# Minibinder design against a HAD-like domain protein

Target, a HAD-like domain protein: MKIIFLDIDGVLNNAMDIDEHQDVMLNGEYYGFYSPRCVDRLNSLTEKTGASIVLGSVWRSGLTIDEINELFTNMGINAKCIGKTDELHQRWAFRGNEIHKWMIDNKELIGSYYDFRSYVILDDDTDMLMWHNNNYVNCDPEIGMTDRTVSKAQAILNHAPCHDAGQEFI

Starting binder: MSISDFSDEGLEILFEMNLKAEELIKKDGVDDVEEIVARVVASFDLPPEQKDKLVQMLRMNLRWYFAQRQ

Folding the sequences together gives this model.
């Protein structure tokens, strides 16, 4: 199983493309906005890898998994959301703690936490845990997901060497 | 030291320790690694056979966290 721990703000939306952003509706109400170009890059990644999504964005607040998948359909996201991380604090939870908790709680799905290496974190925040660092691709919130993000995330999900200068083979 | 050095119970304890550390940082504004470690350790009855590993993993993660914010 391959999993993307996905943020939305600063990953699927950005400052650079604000004029090209699309609104998304849920239950007839405005919910947020996204970059179609960033969504296309996410779809490229999930098409190439078959990865499923675990949502960690504030966009998950108050939504069921079915509602998240409806939101994804309305944004043109083709991959399936299979879960969301717990909201451990109402405002300032460290994303790394939320991801760590999810991995502890979902051993029936992923097996042993230590042995599960086919995951990537796509997030513009820097509050990951030290031991997640090799599975983490930081997004610049000015730009969001790029083709380079896709290449790095694909390499991580597939345990493959990255093309980047200075990237070590693992 | 790596995450592979911990049992499932050890990973759950590390989670609770990290959550307490998060509260000290975010709610109480504590910014000193050794103060956070001392207050977290004081809050838990850590299993003696894992205590040194848990404390060292917490400390290393906190040092890593604060180093990124310089």

All structures and changes in binding described here were predicted by computation, and none was measured.

1. The first mutant had glycine in place of Met60, a residue of binder helix 3 that packed on the target's Met130. It ranked worse than the starting design, which served as the reference (the best design so far). Gly60 only grazed Met130, so the cost probably came from lost hydrophobic contact, perhaps with glycine's tendency to loosen a helix.

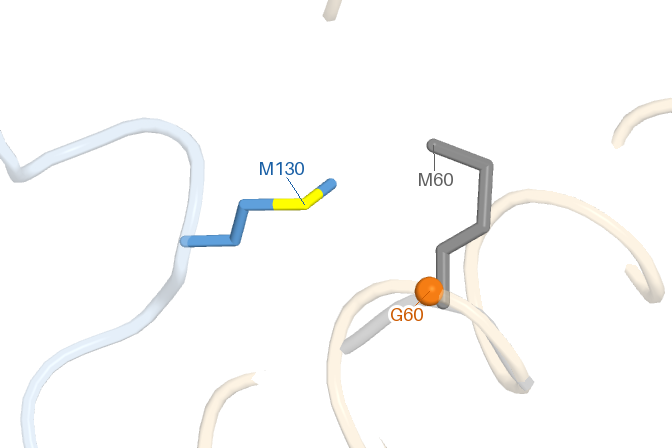
Glycine in place of Met60 near target Met130, with the old side chain in gray, the new residue in orange and the target in blue. Here and below, any dashes link polar atoms that lie close in one sampled model; a bond that most other predictions lack is treated as absent in the text.

2. Phenylalanine went in place of Trp64, which lay in helix 3 against the target's Met128, Leu129, Met130 and Asn133. The ranking was about the same, and the reference was kept. Phe64 held all these contacts except Met128, while binder Leu19 lost touch with target Leu88. A smaller aromatic ring apparently covered enough of this largely hydrophobic patch.

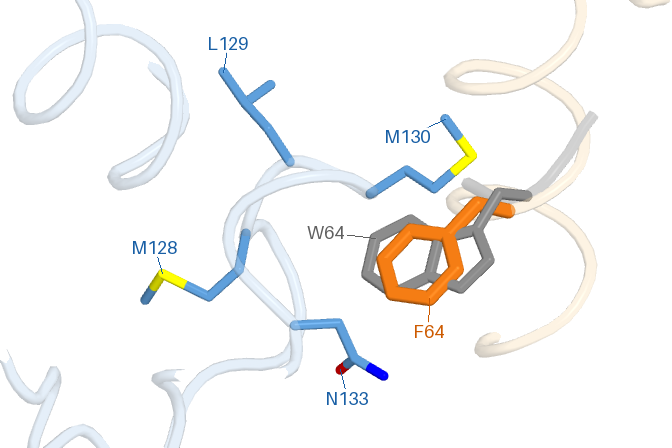
Phenylalanine in place of Trp64, with target Met128, Leu129, Met130 and Asn133.

3. This mutant combined methionine in place of Ser4 with aspartate in place of Leu19. Ser4, in the binder's N-terminal loop, touched target Tyr114, and Leu19, in helix 1, rested on target Leu88 and His89. The pair ranked far worse and was dropped. The binder could not be placed on the target with confidence. A carboxylate at a partly nonpolar contact was a plausible cause, but neither replacement was tried alone.

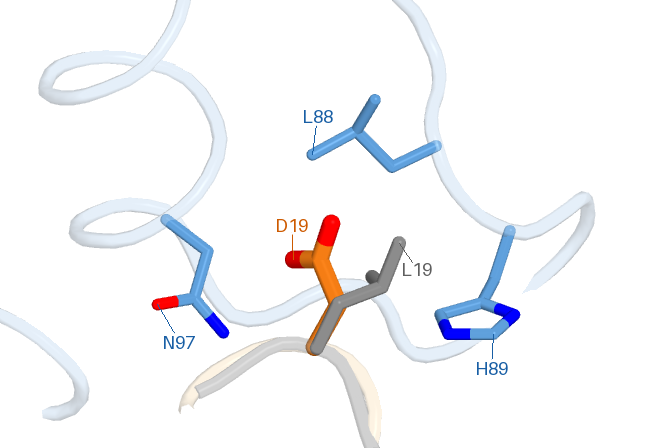
Aspartate in place of Leu19, overlaid on the reference pose, with target Leu88, His89 and Asn97.

4. Tyrosine was put in place of Arg69 in helix 3, where the arginine packed on target Thr126 and hydrogen-bonded to both its side chain and its backbone. The mutant ranked worse. Tyr69 kept only the side-chain bond, and binder Gln68 took up a bond to the backbone. The flexible arginine, with its several donor groups, probably fitted this target loop better than a rigid ring.

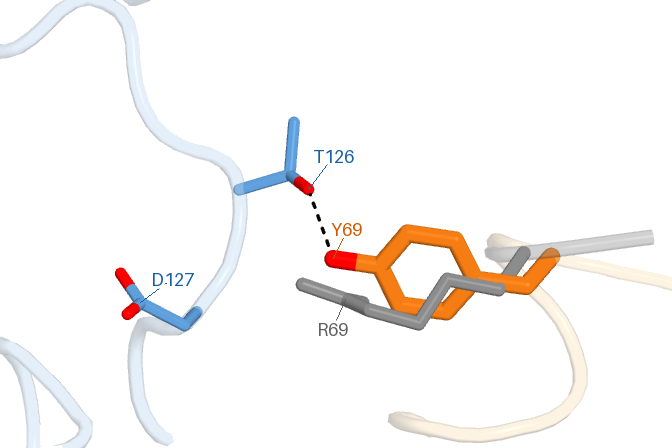
Tyrosine in place of Arg69, with target Thr126 and Asp127.

5. Tryptophan in place of Glu12 changed a helix 1 residue that leaned on target Ile104. This ranked about level with the reference and was not kept. Trp12 reached target Lys101 as well as Ile104, but the added surface seemed to bring no net benefit.

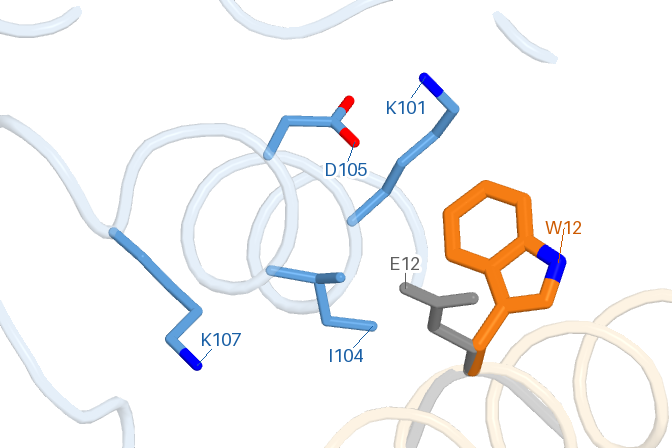
Tryptophan in place of Glu12, with target Lys101, Ile104, Asp105 and Lys107.

6. Glutamine in place of Glu22 was paired with glycine in place of Met60. Glu22, in helix 1, packed on the target's His89, Ala93 and Phe94 and hydrogen-bonded to Asn97 and the Phe94 backbone, while Met60 lay on target Met130. The mutant ranked far better and became the reference, carrying both replacements forward. Gln22 kept both hydrogen bonds and packed on Asn97 instead of His89. Binder Phe15 and Asn18 gained hydrogen bonds to Asn97, and binder Glu16 formed a salt bridge with target Arg91, though the binder's Leu19 and Arg69 lost some contacts. Since Gly60 alone had ranked worse, Gln22 was the likely source of the gain. Its neutral amide can both donate and accept hydrogen bonds, and costs less to bury than a carboxylate.

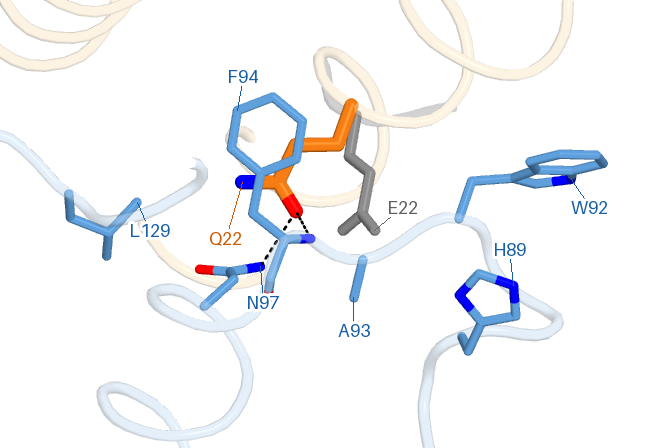
Glutamine in place of Glu22, with target His89, Trp92, Ala93, Phe94, Asn97 and Leu129.

7. Lysine went in place of Ser4, the loop residue beside target Tyr114. It ranked better, and this mutant became the reference. Lys4 still packed on Tyr114, while binder Met1 gained a backbone hydrogen bond with target Gln167 and binder Ser2 met target Ala165. The longer side chain may have sat better on the aromatic ring and helped settle the binder's N-terminus.

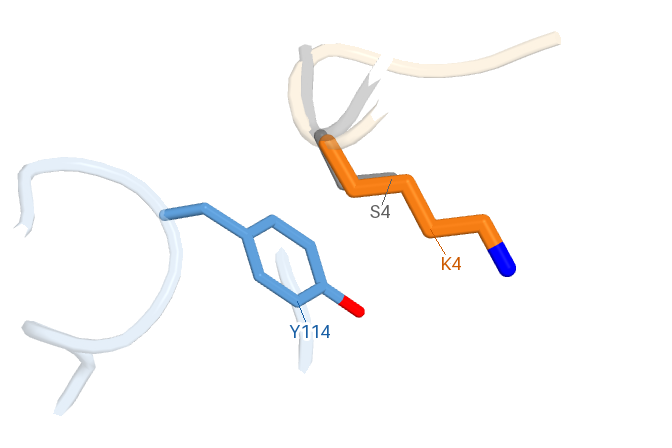
Lysine in place of Ser4, with target Tyr114.

8. This mutant had glutamate in place of Lys26, a helix 1 residue that lay against the target's Trp92 and Phe94 and formed a salt bridge with Asp127. It ranked worse. Glu26 retained only Trp92, and the contacts recently gained by binder Met1 and Ser2 disappeared. Charge reversal near Asp127 was the likely cause, and a new bridge to that aspartate from binder Arg69 did not make up for it.

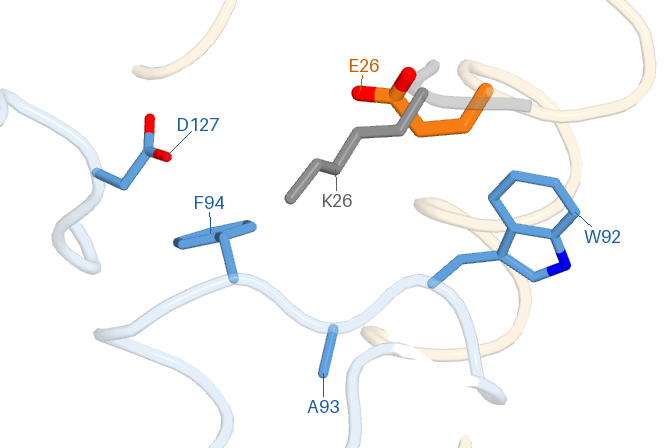
Glutamate in place of Lys26, with target Trp92, Ala93, Phe94 and Asp127.

9. Asparagine in place of Lys4 came with proline in place of Gly60. Lys4 packed on target Tyr114, whereas Gly60 only brushed target Met130, Phe169 and Ile170. Together they ranked worse. Asn4 stayed on Tyr114 and Pro60 packed on Met130, but the binder's first three residues each lost a contact. Proline may have strained helix 3, or the shorter Asn4 may have unsettled the loop; the effects could not be separated.

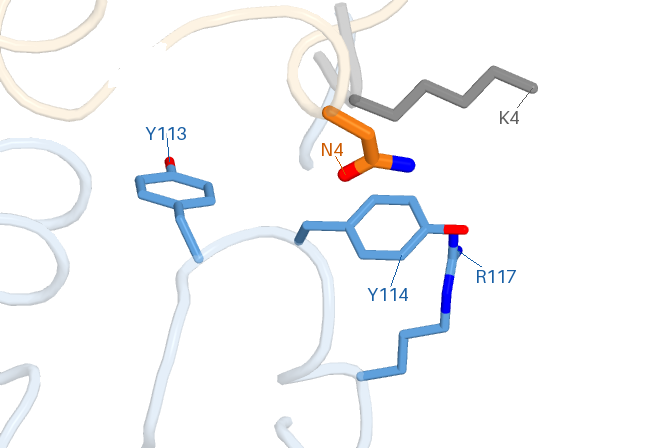
Asparagine in place of Lys4, with target Tyr113, Tyr114 and Arg117.

10. Helix 1 received tyrosine in place of Leu19 and aspartate in place of Glu23. In the reference, Leu19 touched target Arg91 and Ala93, and Glu23 lay on target Trp92. The result ranked far worse. Tyr19 instead packed on target Leu88 and bonded to its backbone, Asp23 hardly reached Trp92, and binder Glu16 lost its salt bridge with Arg91. Either the bulkier ring or the shorter acid could have spoiled the fit along this target loop.

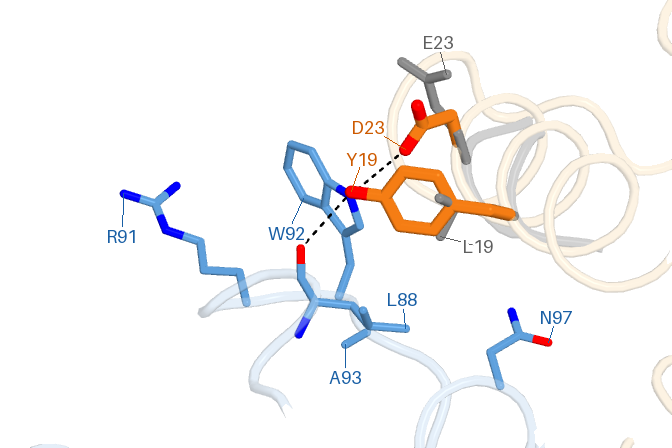
Tyrosine in place of Leu19 and aspartate in place of Glu23, with target Leu88, Arg91, Trp92, Ala93 and Asn97.

11. Lysine was put in place of both Leu11 and Glu23. Leu11, in helix 1, packed on the target's Ile104 and Tyr113 and had a backbone hydrogen bond with His100, while Glu23 touched target Trp92. The mutant ranked worse. Both lysines kept those contacts, although the binder's N-terminal loop lost some of its own. One possible cost was holding the charge of Lys11 against a hydrophobic surface.

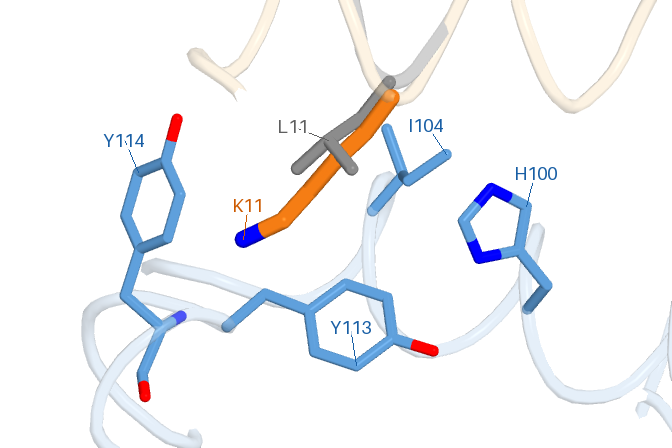
Lysine in place of Leu11, with target His100, Ile104, Tyr113 and Tyr114.

12. Lysine in place of Asn18 altered a helix 1 residue that packed on target Asn97 and hydrogen-bonded to it. This single replacement ranked far worse. No reliable arrangement of the complex emerged, so new contacts could not be read. The site probably needed a compact, neutral partner for Asn97 and could not accommodate a long, charged chain.

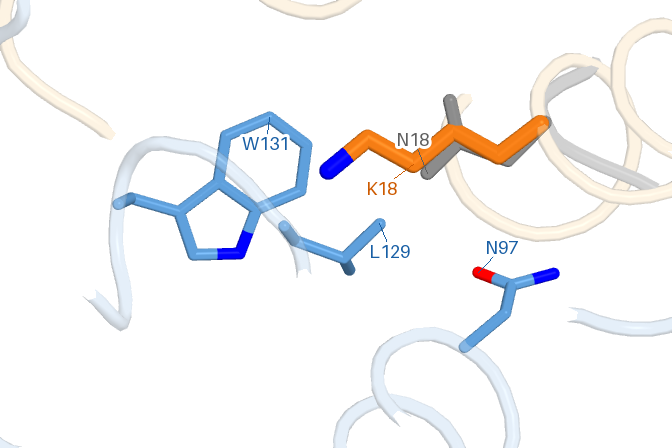
Lysine in place of Asn18, overlaid on the reference pose, with target Asn97, Leu129 and Trp131.

13. Arginine went in place of both Leu14 and Lys27, helix 1 residues that rested on target Trp131 and Trp92, respectively. The pair ranked far worse. Arg14 left Trp131 and hydrogen-bonded to the target's Tyr113 and Ile170 backbone, Arg27 stayed on Trp92, and the binder's N-terminal loop lost contacts. Losing the leucine's hydrophobic packing seemed a likelier cause than the conservative change at 27, though neither was isolated.

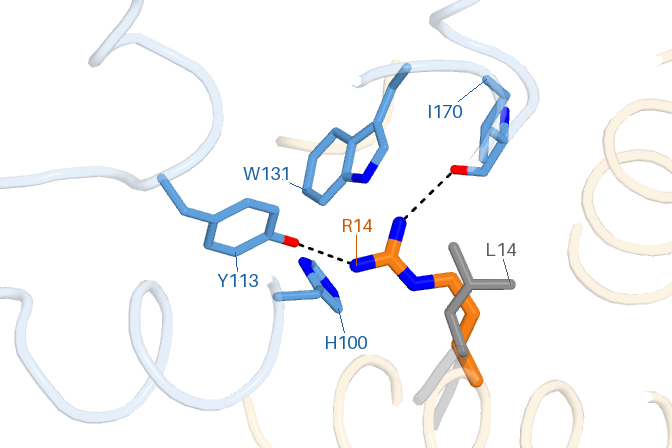
Arginine in place of Leu14, with target His100, Tyr113, Trp131 and Ile170.

14. Lysine in place of Glu23, which lay on target Trp92, was tried alone. It ranked about the same, and the reference stood. Lys23 also packed on Trp92, suggesting that reach mattered more than charge here. This pointed to Lys11 as the main liability in mutant 11.

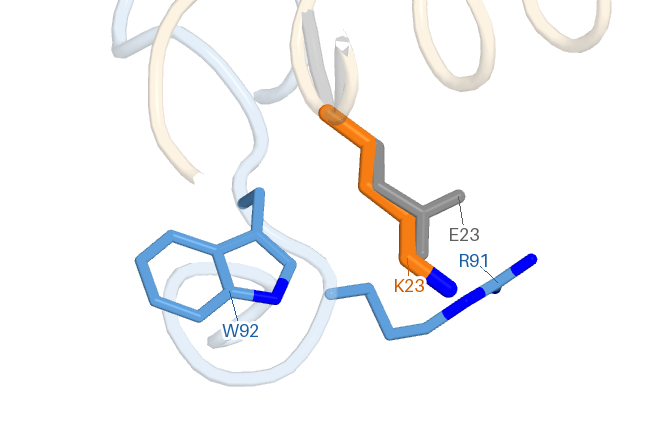
Lysine in place of Glu23, with target Arg91 and Trp92.

15. This mutant had arginine in place of Lys26, which contacted the target's Trp92 and Phe94 and paired with Asp127. The ranking hardly moved, and lysine was retained. Arg26 preserved the packing and salt bridge and added a hydrogen bond to the backbone of target Ala93, while binder Tyr65 lost contact with Asp127. Either long, positive side chain apparently served where glutamate had not.

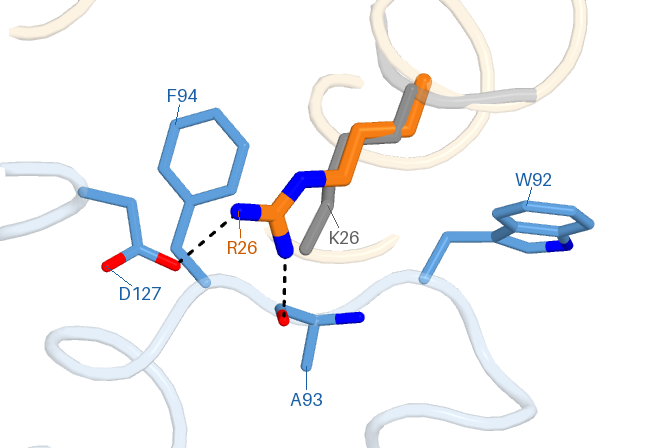
Arginine in place of Lys26, with target Trp92, Ala93, Phe94 and Asp127.

16. Glutamate in place of Met1 was combined with tyrosine in place of Asn18. Met1 touched target Ile170 and had a backbone hydrogen bond with target Gln167, and Asn18 bonded to target Asn97. The mutant ranked far worse. Glu1 made no lasting contact, and Tyr18 packed on target Leu129 instead of Asn97. Hydrogen bonds from binder Phe15 to Asn97 and from binder Gln22 to the target's Phe94 backbone were also lost. The large ring probably disrupted this polar network, in keeping with mutant 12, although Glu1 may have contributed.

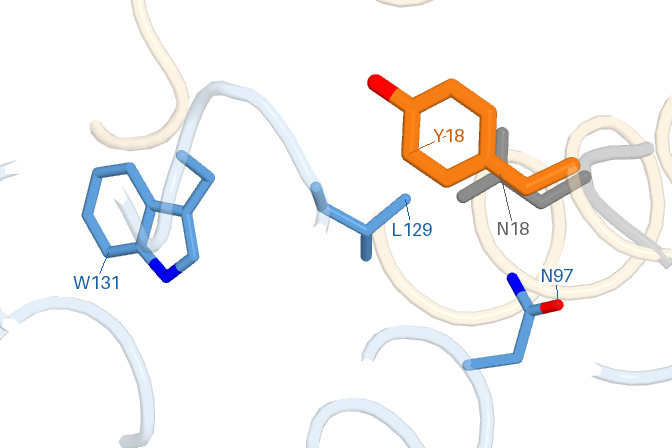
Tyrosine in place of Asn18, with target Asn97, Leu129 and Trp131.

The best design overall was mutant 7, with lysine in place of Ser4, glutamine in place of Glu22 and glycine in place of Met60. It ranked far better than the start, and its interface was predicted with confidence.

Final binder: MSIKDFSDEGLEILFEMNLKAQELIKKDGVDDVEEIVARVVASFDLPPEQKDKLVQMLRGNLRWYFAQRQ

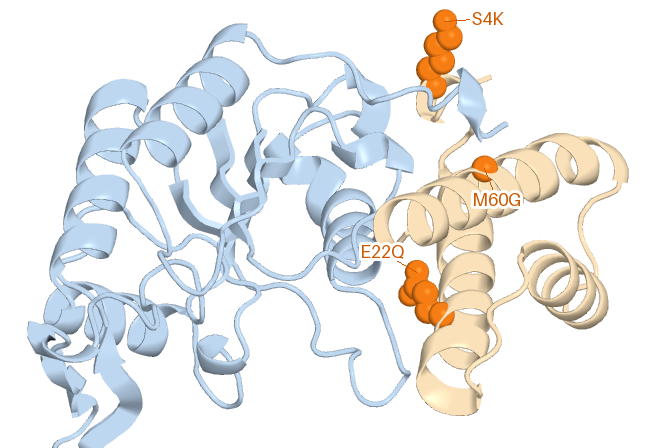
The final complex, with the target in pale blue, the binder in pale orange and the replacements at 4, 22 and 60 as orange spheres.

The predictions favored a binder whose helix 1 met target Asn97 and the Phe94 backbone with neutral amides, Asn18 and Gln22. Around these lay hydrophobic binder residues: Leu11 on target Ile104 and Tyr113, Leu14 on target Trp131, Leu19 on target Arg91 and Ala93, and Phe15, which was never varied. Position 26 did best with lysine or arginine facing target Asp127, and lysine was preferred at 4, beside target Tyr114. In helix 3, tryptophan or phenylalanine at 64 covered the patch around target Met130, and arginine at 69 suited target Thr126. Positions 12 and 23 tolerated tryptophan and lysine, respectively, and Gly60 was carried along without evidence that it helped.

The predictions disfavored lysine at 18, a negative charge at 26 and tyrosine at 69. Less certainly, because the evidence came from paired replacements, they also argued against charge at 11, 14, 19 or 22, bulky rings at 18 or 19, and proline within helix 3.